# Nanobody substitutions against an archaeal RelE/StbE toxin

The target is an archaeal RelE/StbE replicon stabilization toxin.

Target sequence: MSYEIIVHSRAAKSIKELPKSHRAKLSEFLDTLKNNPVPFRKFDIKKLKGYQDRYRARFGDFRLTYQIDKKEKVILVLKLERRGRAYK

Starting nanobody, numbered sequentially along the chain: EVQLVESGGGLVQAGDSLRLSCTASGRISSRQAMAWFRQAPGKEREFVSVILVSQGITDYADSVRGRFSISADSAKNTVYLQMNSLKPEDTAVYYCAVTGSRARTFGEYEEGYAHWGQGTQVTVSS

This is the structural model for those sequences.
């Protein structure tokens, strides 16, 4: 059974404001998450400490924070950030 | 159909605190979020705060961040809004809302919410 994606509305708005190439890359990533929630081989992903199953994926100069709820089979897309303040 | 009942509104003075409650009559799924919106006279209804009840994930409008706190008691199907350091501009009817059971987003936009309470009046005098 695959995961369902639920997106914070502010993150959804930020995604819509991305250039088309970035949106396509992110769409591919989100589709991957539905059946492989931590696709570390194909994407640059780090687990965030202090949370149960919260992760950060990096795509060039932007990053996506998401959380996995294994019990409910849901992936929560919480935040999209761009430019500057990303670690390294 | 889910019915929402707000309570806890009233008349207070600037600087006071109030706690609003919103109780849902039916089961709220782990995919649904509950939120508070408010509408001042002559203004459009605006987002105040949201919580994903099962996950405890919250967000706030900038105008209330740091002063208001949203929380939930999932066993009672109840969401609370603790409002501290109230200002006259917080005067409004406060509405509780819940997303549809098939919602794919949650947060600040009204169109994501399928069920609404009747509202509770909060009046903050100077």

Nothing here is measured: every structure and every effect on binding is a model's prediction.

## 1. Position 107

What is the verdict on alanine in place of the binder's Gly107? Strongly unfavourable: predicted binding is far weaker.

This CDR3 glycine only brushes the target's Ser9, yet with alanine no reliable pose emerges. Glycine takes little room and allows unusual backbone angles, and the loop may need either property. The starting design remains the current lead.

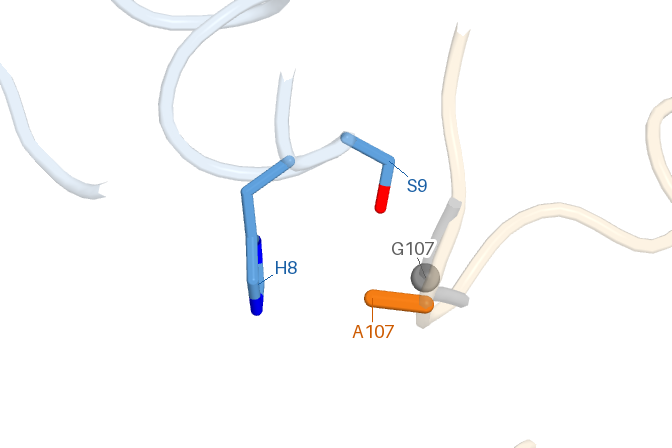
Alanine in place of Gly107 near the target's His8 and Ser9, with the old side chain gray, the new one orange and target residues blue. The close-ups each come from a single predicted structure, whose polar contacts are dashed; the description keeps to bonds found in a majority of the models.

## 2. Positions 59 and 104

How does a design with tryptophan in place of Asp59 and phenylalanine in place of Arg104 fare? Worse than the current lead, by prediction.

In CDR2, Asp59 hydrogen-bonds to the target's His8 and forms a salt bridge with Arg10. Tryptophan trades both for packing against His8 and Leu78. In CDR3, residue 104 keeps its backbone hydrogen bond to the target's Val7. The lost polar bonds may explain the decline, though neither substitution is isolated. Both are dropped.

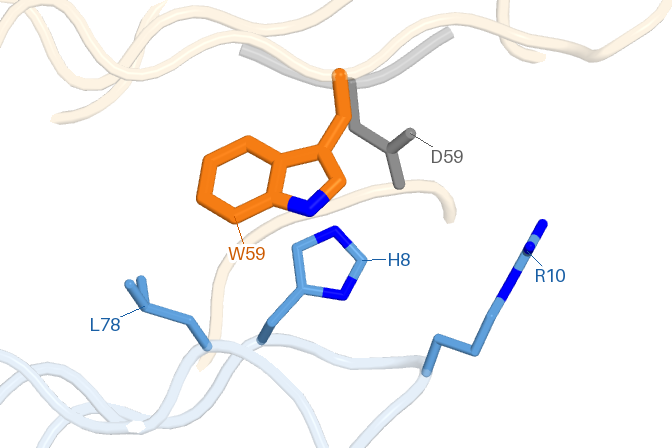
Tryptophan in place of Asp59, with the target's His8, Arg10 and Leu78.

## 3. Position 54

Does arginine in place of the binder's Ser54 weaken or strengthen the association? It is predicted to strengthen it.

The CDR2 serine has no lasting contact, whereas arginine forms a salt bridge with Glu72 in a target loop. The binder's Ile57 also gains packing against Leu76. A long, positive side chain apparently reaches a charge that serine leaves unused. This design becomes the current lead.

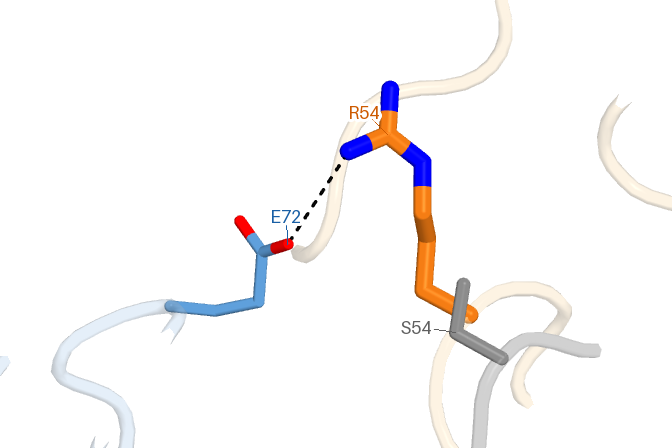
Arginine in place of Ser54, with the target's Glu72.

## 4. Position 106

Suppose we put leucine in place of Phe106. Is binding predicted to drop? Yes, steeply.

This CDR3 phenylalanine lies against the target's strand residues Ile6, Val7 and His8, while its backbone hydrogen-bonds to Val7 and Ser9. With leucine, the model finds no convincing pose. Hydrophobicity alone seems insufficient without the broad, flat ring. Phe106 stays.

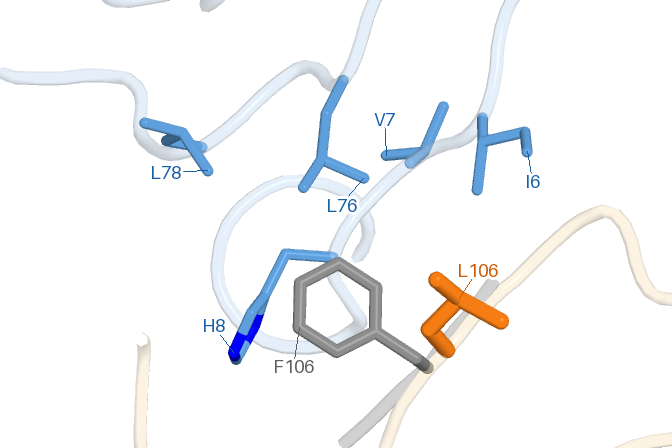
Leucine in place of Phe106, with the target's Ile6, Val7, His8, Leu76 and Leu78.

## 5. Positions 59 and 106

With glutamate in place of Asp59 and arginine in place of Phe106, would the binder lose grip? Yes, its predicted grip loosens greatly.

No dependable pose remains to inspect. Glutamate keeps the charge that pairs with the target's Arg10 but adds length, while arginine brings charge to a largely hydrophobic contact. Either could contribute, and neither is kept.

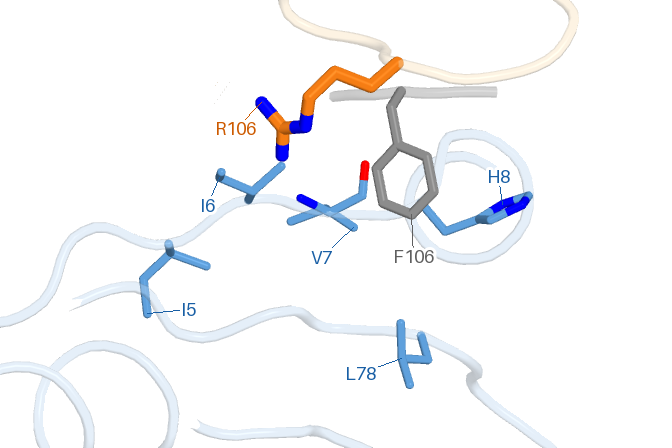
Arginine in place of Phe106, laid onto the earlier design's pose, with the target's Ile5, Ile6, Val7, His8 and Leu78.

## 6. Position 107

Can you tell whether threonine in place of Gly107 weakens or strengthens the grip? It weakens it greatly in the model.

Like glycine, threonine only grazes the target's Ser9, but the neighbouring binder residue Glu108 loses its salt bridge with Arg10. Together with the alanine result, this suggests that a side chain here disturbs how the loop sits. Glycine stays.

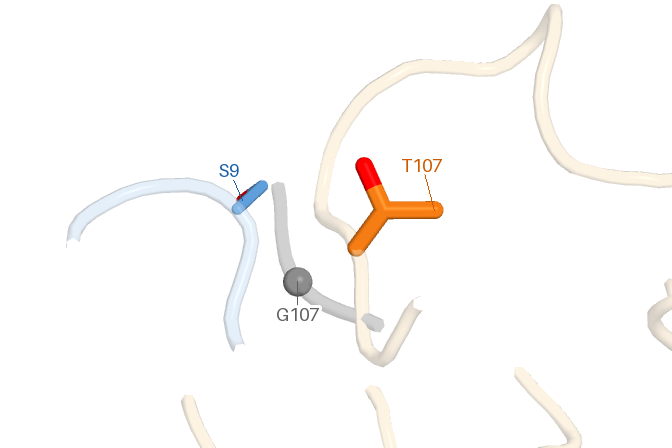
Threonine in place of Gly107, with the target's Ser9.

## 7. Positions 57 and 109

What should we make of serine in place of Ile57 together with phenylalanine in place of Tyr109? Unfavourable, with weaker predicted binding.

Ile57 in CDR2 rests on the target's Leu76 and Leu78, which the small, polar serine scarcely reaches. In CDR3, phenylalanine packs against the target's Ser9 as tyrosine does. Lost hydrophobic contact is the more visible explanation, but the missing tyrosine hydroxyl could matter too. The current lead stands.

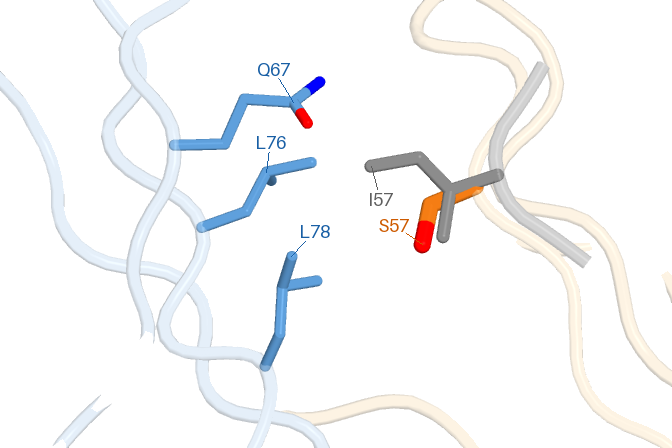
Serine in place of Ile57, with the target's Gln67, Leu76 and Leu78.

## 8. Position 106

How does asparagine in place of Phe106 compare with the current lead? It is predicted to fare far worse.

The model again cannot place the binder with confidence. A short, polar amide is probably a poor replacement for a ring covering the target's Ile6, Val7 and His8. Since leucine also falls short, size and shape seem to matter. The substitution is discarded.

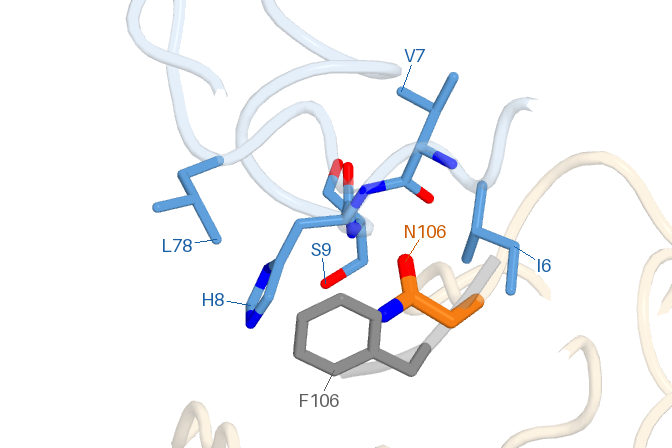
Asparagine in place of Phe106, with the target's Ile6, Val7, His8, Ser9 and Leu78.

## 9. Positions 104 and 109

Do phenylalanine in place of Arg104 and histidine in place of Tyr109 weaken or strengthen the association? Together they are predicted to weaken it.

Residue 104 retains its backbone bond to the target's Val7. Histidine, smaller than tyrosine, makes only glancing contact with Ser9, and the binder's Ile57 loses its packing on Leu76. Thinner packing may be responsible, but Phe104 now appears in two declining designs and cannot be cleared. Neither substitution is retained.

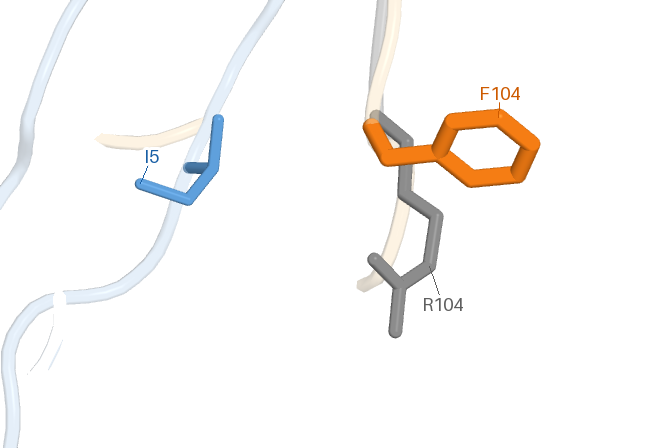
Phenylalanine in place of Arg104, with the target's Ile5.

## 10. Positions 59 and 106

Assume glutamate in place of Asp59 and leucine in place of Phe106. Is binding expected to drop? Yes, sharply.

No credible pose appears, so we cannot tell whether glutamate preserves aspartate's bonds to the target's His8 and Arg10. Leucine alone produces a similar loss, which leaves glutamate's own effect unknown. The current lead is unchanged.

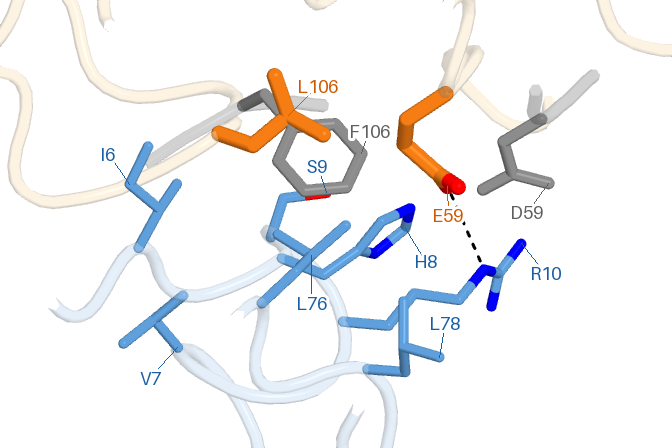
Leucine in place of Phe106 and glutamate in place of Asp59, with the target's Ile6, Val7, His8, Ser9, Arg10, Leu76 and Leu78.

## 11. Positions 28 and 30

With threonine in place of Ile28 and arginine in place of Ser30, would the binder lose grip? No, its predicted grip tightens.

Both lie in CDR1, where residue 28 has no persistent target contact before or after. Ser30 rests against the target's Glu72 alone. Arginine packs against Glu4, Glu72 and Val74, forms a salt bridge with Glu4 and hydrogen-bonds to the backbone of Glu72. Elsewhere, the binder's Leu52 gains contact with Ile6, while Ile57 loses Leu78.

Arginine seems well suited to this acidic patch, although the pair alone cannot assign credit. Both substitutions join Arg54 in the current lead.

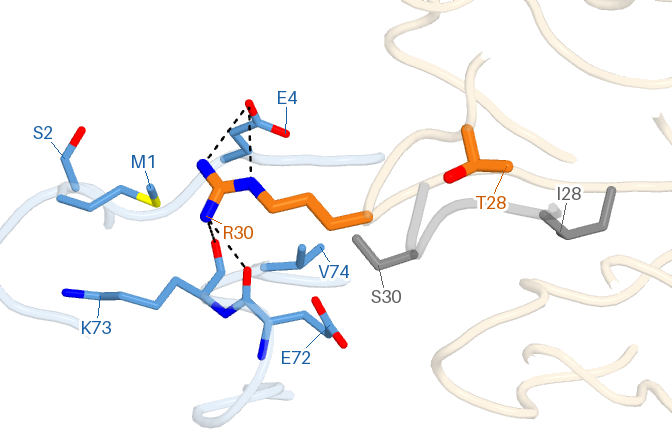
Arginine in place of Ser30 and threonine in place of Ile28, with the target's Met1, Ser2, Glu4, Glu72, Lys73 and Val74.

## 12. Position 30

Would you say serine in place of Arg30, with Thr28 retained, weakens or strengthens the grip? The prediction is a large weakening.

Serine offers a hydrogen bond to the target's Glu72 but gives up arginine's packing and its salt bridge with Glu4. The binder's Arg31 also loses packing on Glu4 and Ile6, and Leu52 loses Ile6. Its Arg54 gains a salt bridge with Asp69 but comes close to the like-charged Lys71.

This reversal isolates position 30 and points to arginine as the source of the previous gain. Arg30 stays.

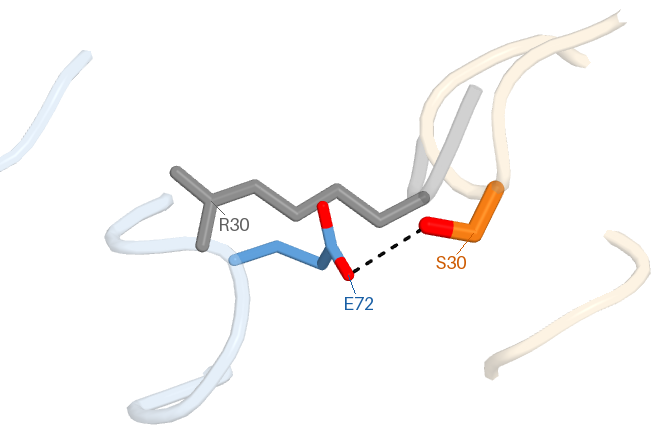
Serine in place of Arg30 near the target's Glu72, with the old binder laid onto the new pose.

## 13. Position 52

What is the verdict on alanine in place of Leu52? Neutral: predicted binding is about the same.

This CDR2 leucine packs against the target's Ile6 and Leu76, while alanine just skims Leu76. The binder's Phe106 gains contact with Leu76, perhaps compensating, although Arg31 loses Val74. Leucine's bulk appears dispensable, but with no gain the current lead keeps it.

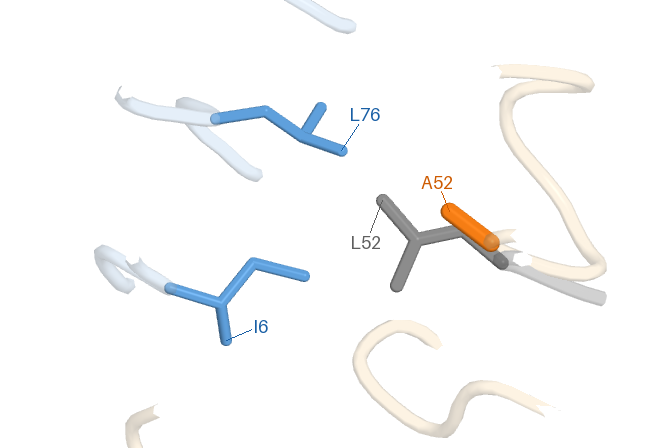
Alanine in place of Leu52, with the target's Ile6 and Leu76.

## 14. Positions 31 and 54

How does the binder fare with lysine in place of Arg31 and threonine in place of Arg54? Far worse in the model.

In CDR1, lysine preserves the packing on the target's Glu4, Ile6 and Val74 and the salt bridge with Glu4. Threonine touches Glu72 but cannot form a salt bridge. The binder's Arg30 now pairs with the Glu72 side chain, giving up Glu4 and its bond to the Glu72 backbone.

The three arginines may work as a network, though the loss cannot be assigned to either substitution. Both are set aside.

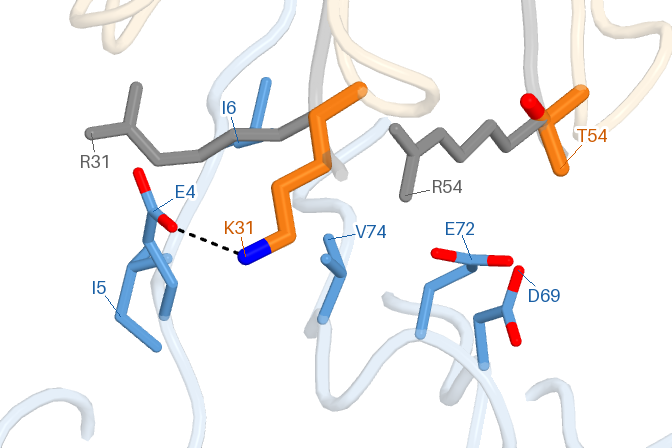
Lysine in place of Arg31 and threonine in place of Arg54, with the target's Glu4, Ile5, Ile6, Asp69, Glu72 and Val74.

## 15. Positions 107 and 109

Do aspartate in place of Gly107 and glycine in place of Tyr109 weaken or strengthen the association? They are predicted to weaken it severely.

Both original residues sit by the target's Ser9, and the variant has no trustworthy pose. Aspartate adds a side chain where alanine and threonine are poorly tolerated, and glycine removes a packing ring. Either could unsettle CDR3, and neither is carried forward.

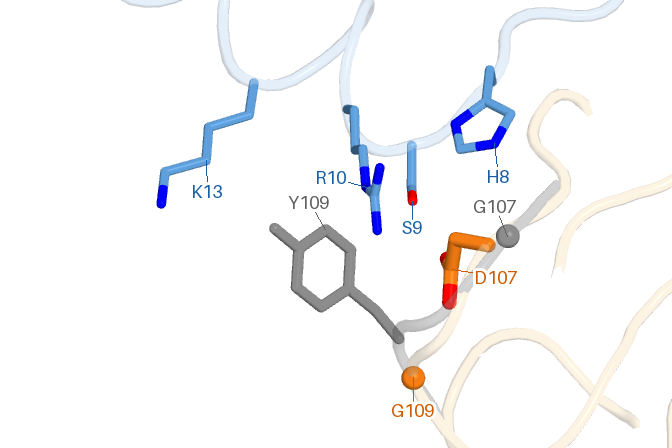
Aspartate in place of Gly107 and glycine in place of Tyr109, with the target's His8, Ser9, Arg10 and Lys13.

## 16. Position 104

Suppose we put methionine in place of Arg104. Is binding predicted to drop? No, it stays about level.

Both residues hydrogen-bond to the target's Val7 backbone to backbone, so the positive charge appears unnecessary. That does not show that every side chain fits, since phenylalanine is never tried alone. The current lead keeps arginine.

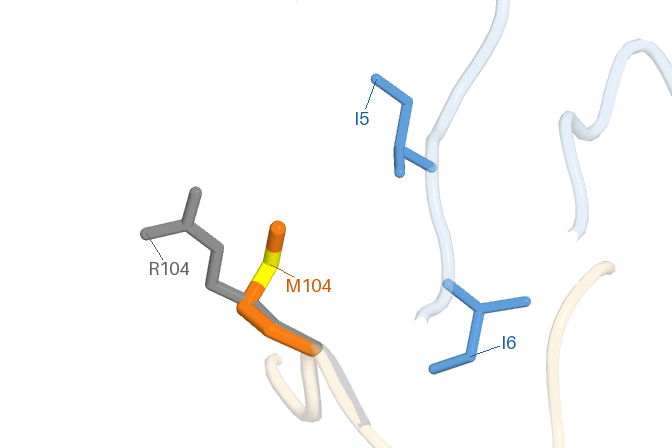
Methionine in place of Arg104, with the target's Ile5 and Ile6.

## What does this target want from a binder?

The best overall is design 11, with threonine in place of Ile28 and arginine in place of both Ser30 and Ser54. It is predicted to bind far better than the start, with moderate confidence in the modelled interface.

Final sequence: EVQLVESGGGLVQAGDSLRLSCTASGRTSRRQAMAWFRQAPGKEREFVSVILVRQGITDYADSVRGRFSISADSAKNTVYLQMNSLKPEDTAVYYCAVTGSRARTFGEYEEGYAHWGQGTQVTVSS

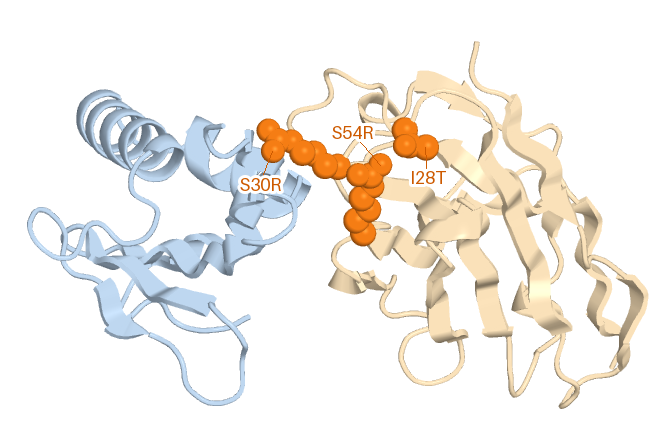
The whole final complex, with the target pale blue, the binder pale orange and the side chains that differ from the start as orange spheres.

The predictions favor a CDR3 that bonds backbone to backbone with the target's Val7 and Ser9, with phenylalanine at 106 covering Ile6 through His8 and glycine at 107. They also favor long, positive side chains facing the target's Glu4 and Glu72. Arginines at binder positions 30 and 54 each have direct support, and Arg31 joins them.

With less certainty, they favor keeping the binder's acidic Asp59 and Glu108 opposite Arg10, hydrophobic Ile57 against Leu76, and Tyr109 against Ser9. Binder positions 52 and 104 have some latitude, accepting alanine and methionine respectively.

What should you avoid? On these predictions, replacing the ring at 106, adding a side chain at 107, or shortening the arginines that reach the target's acidic patch.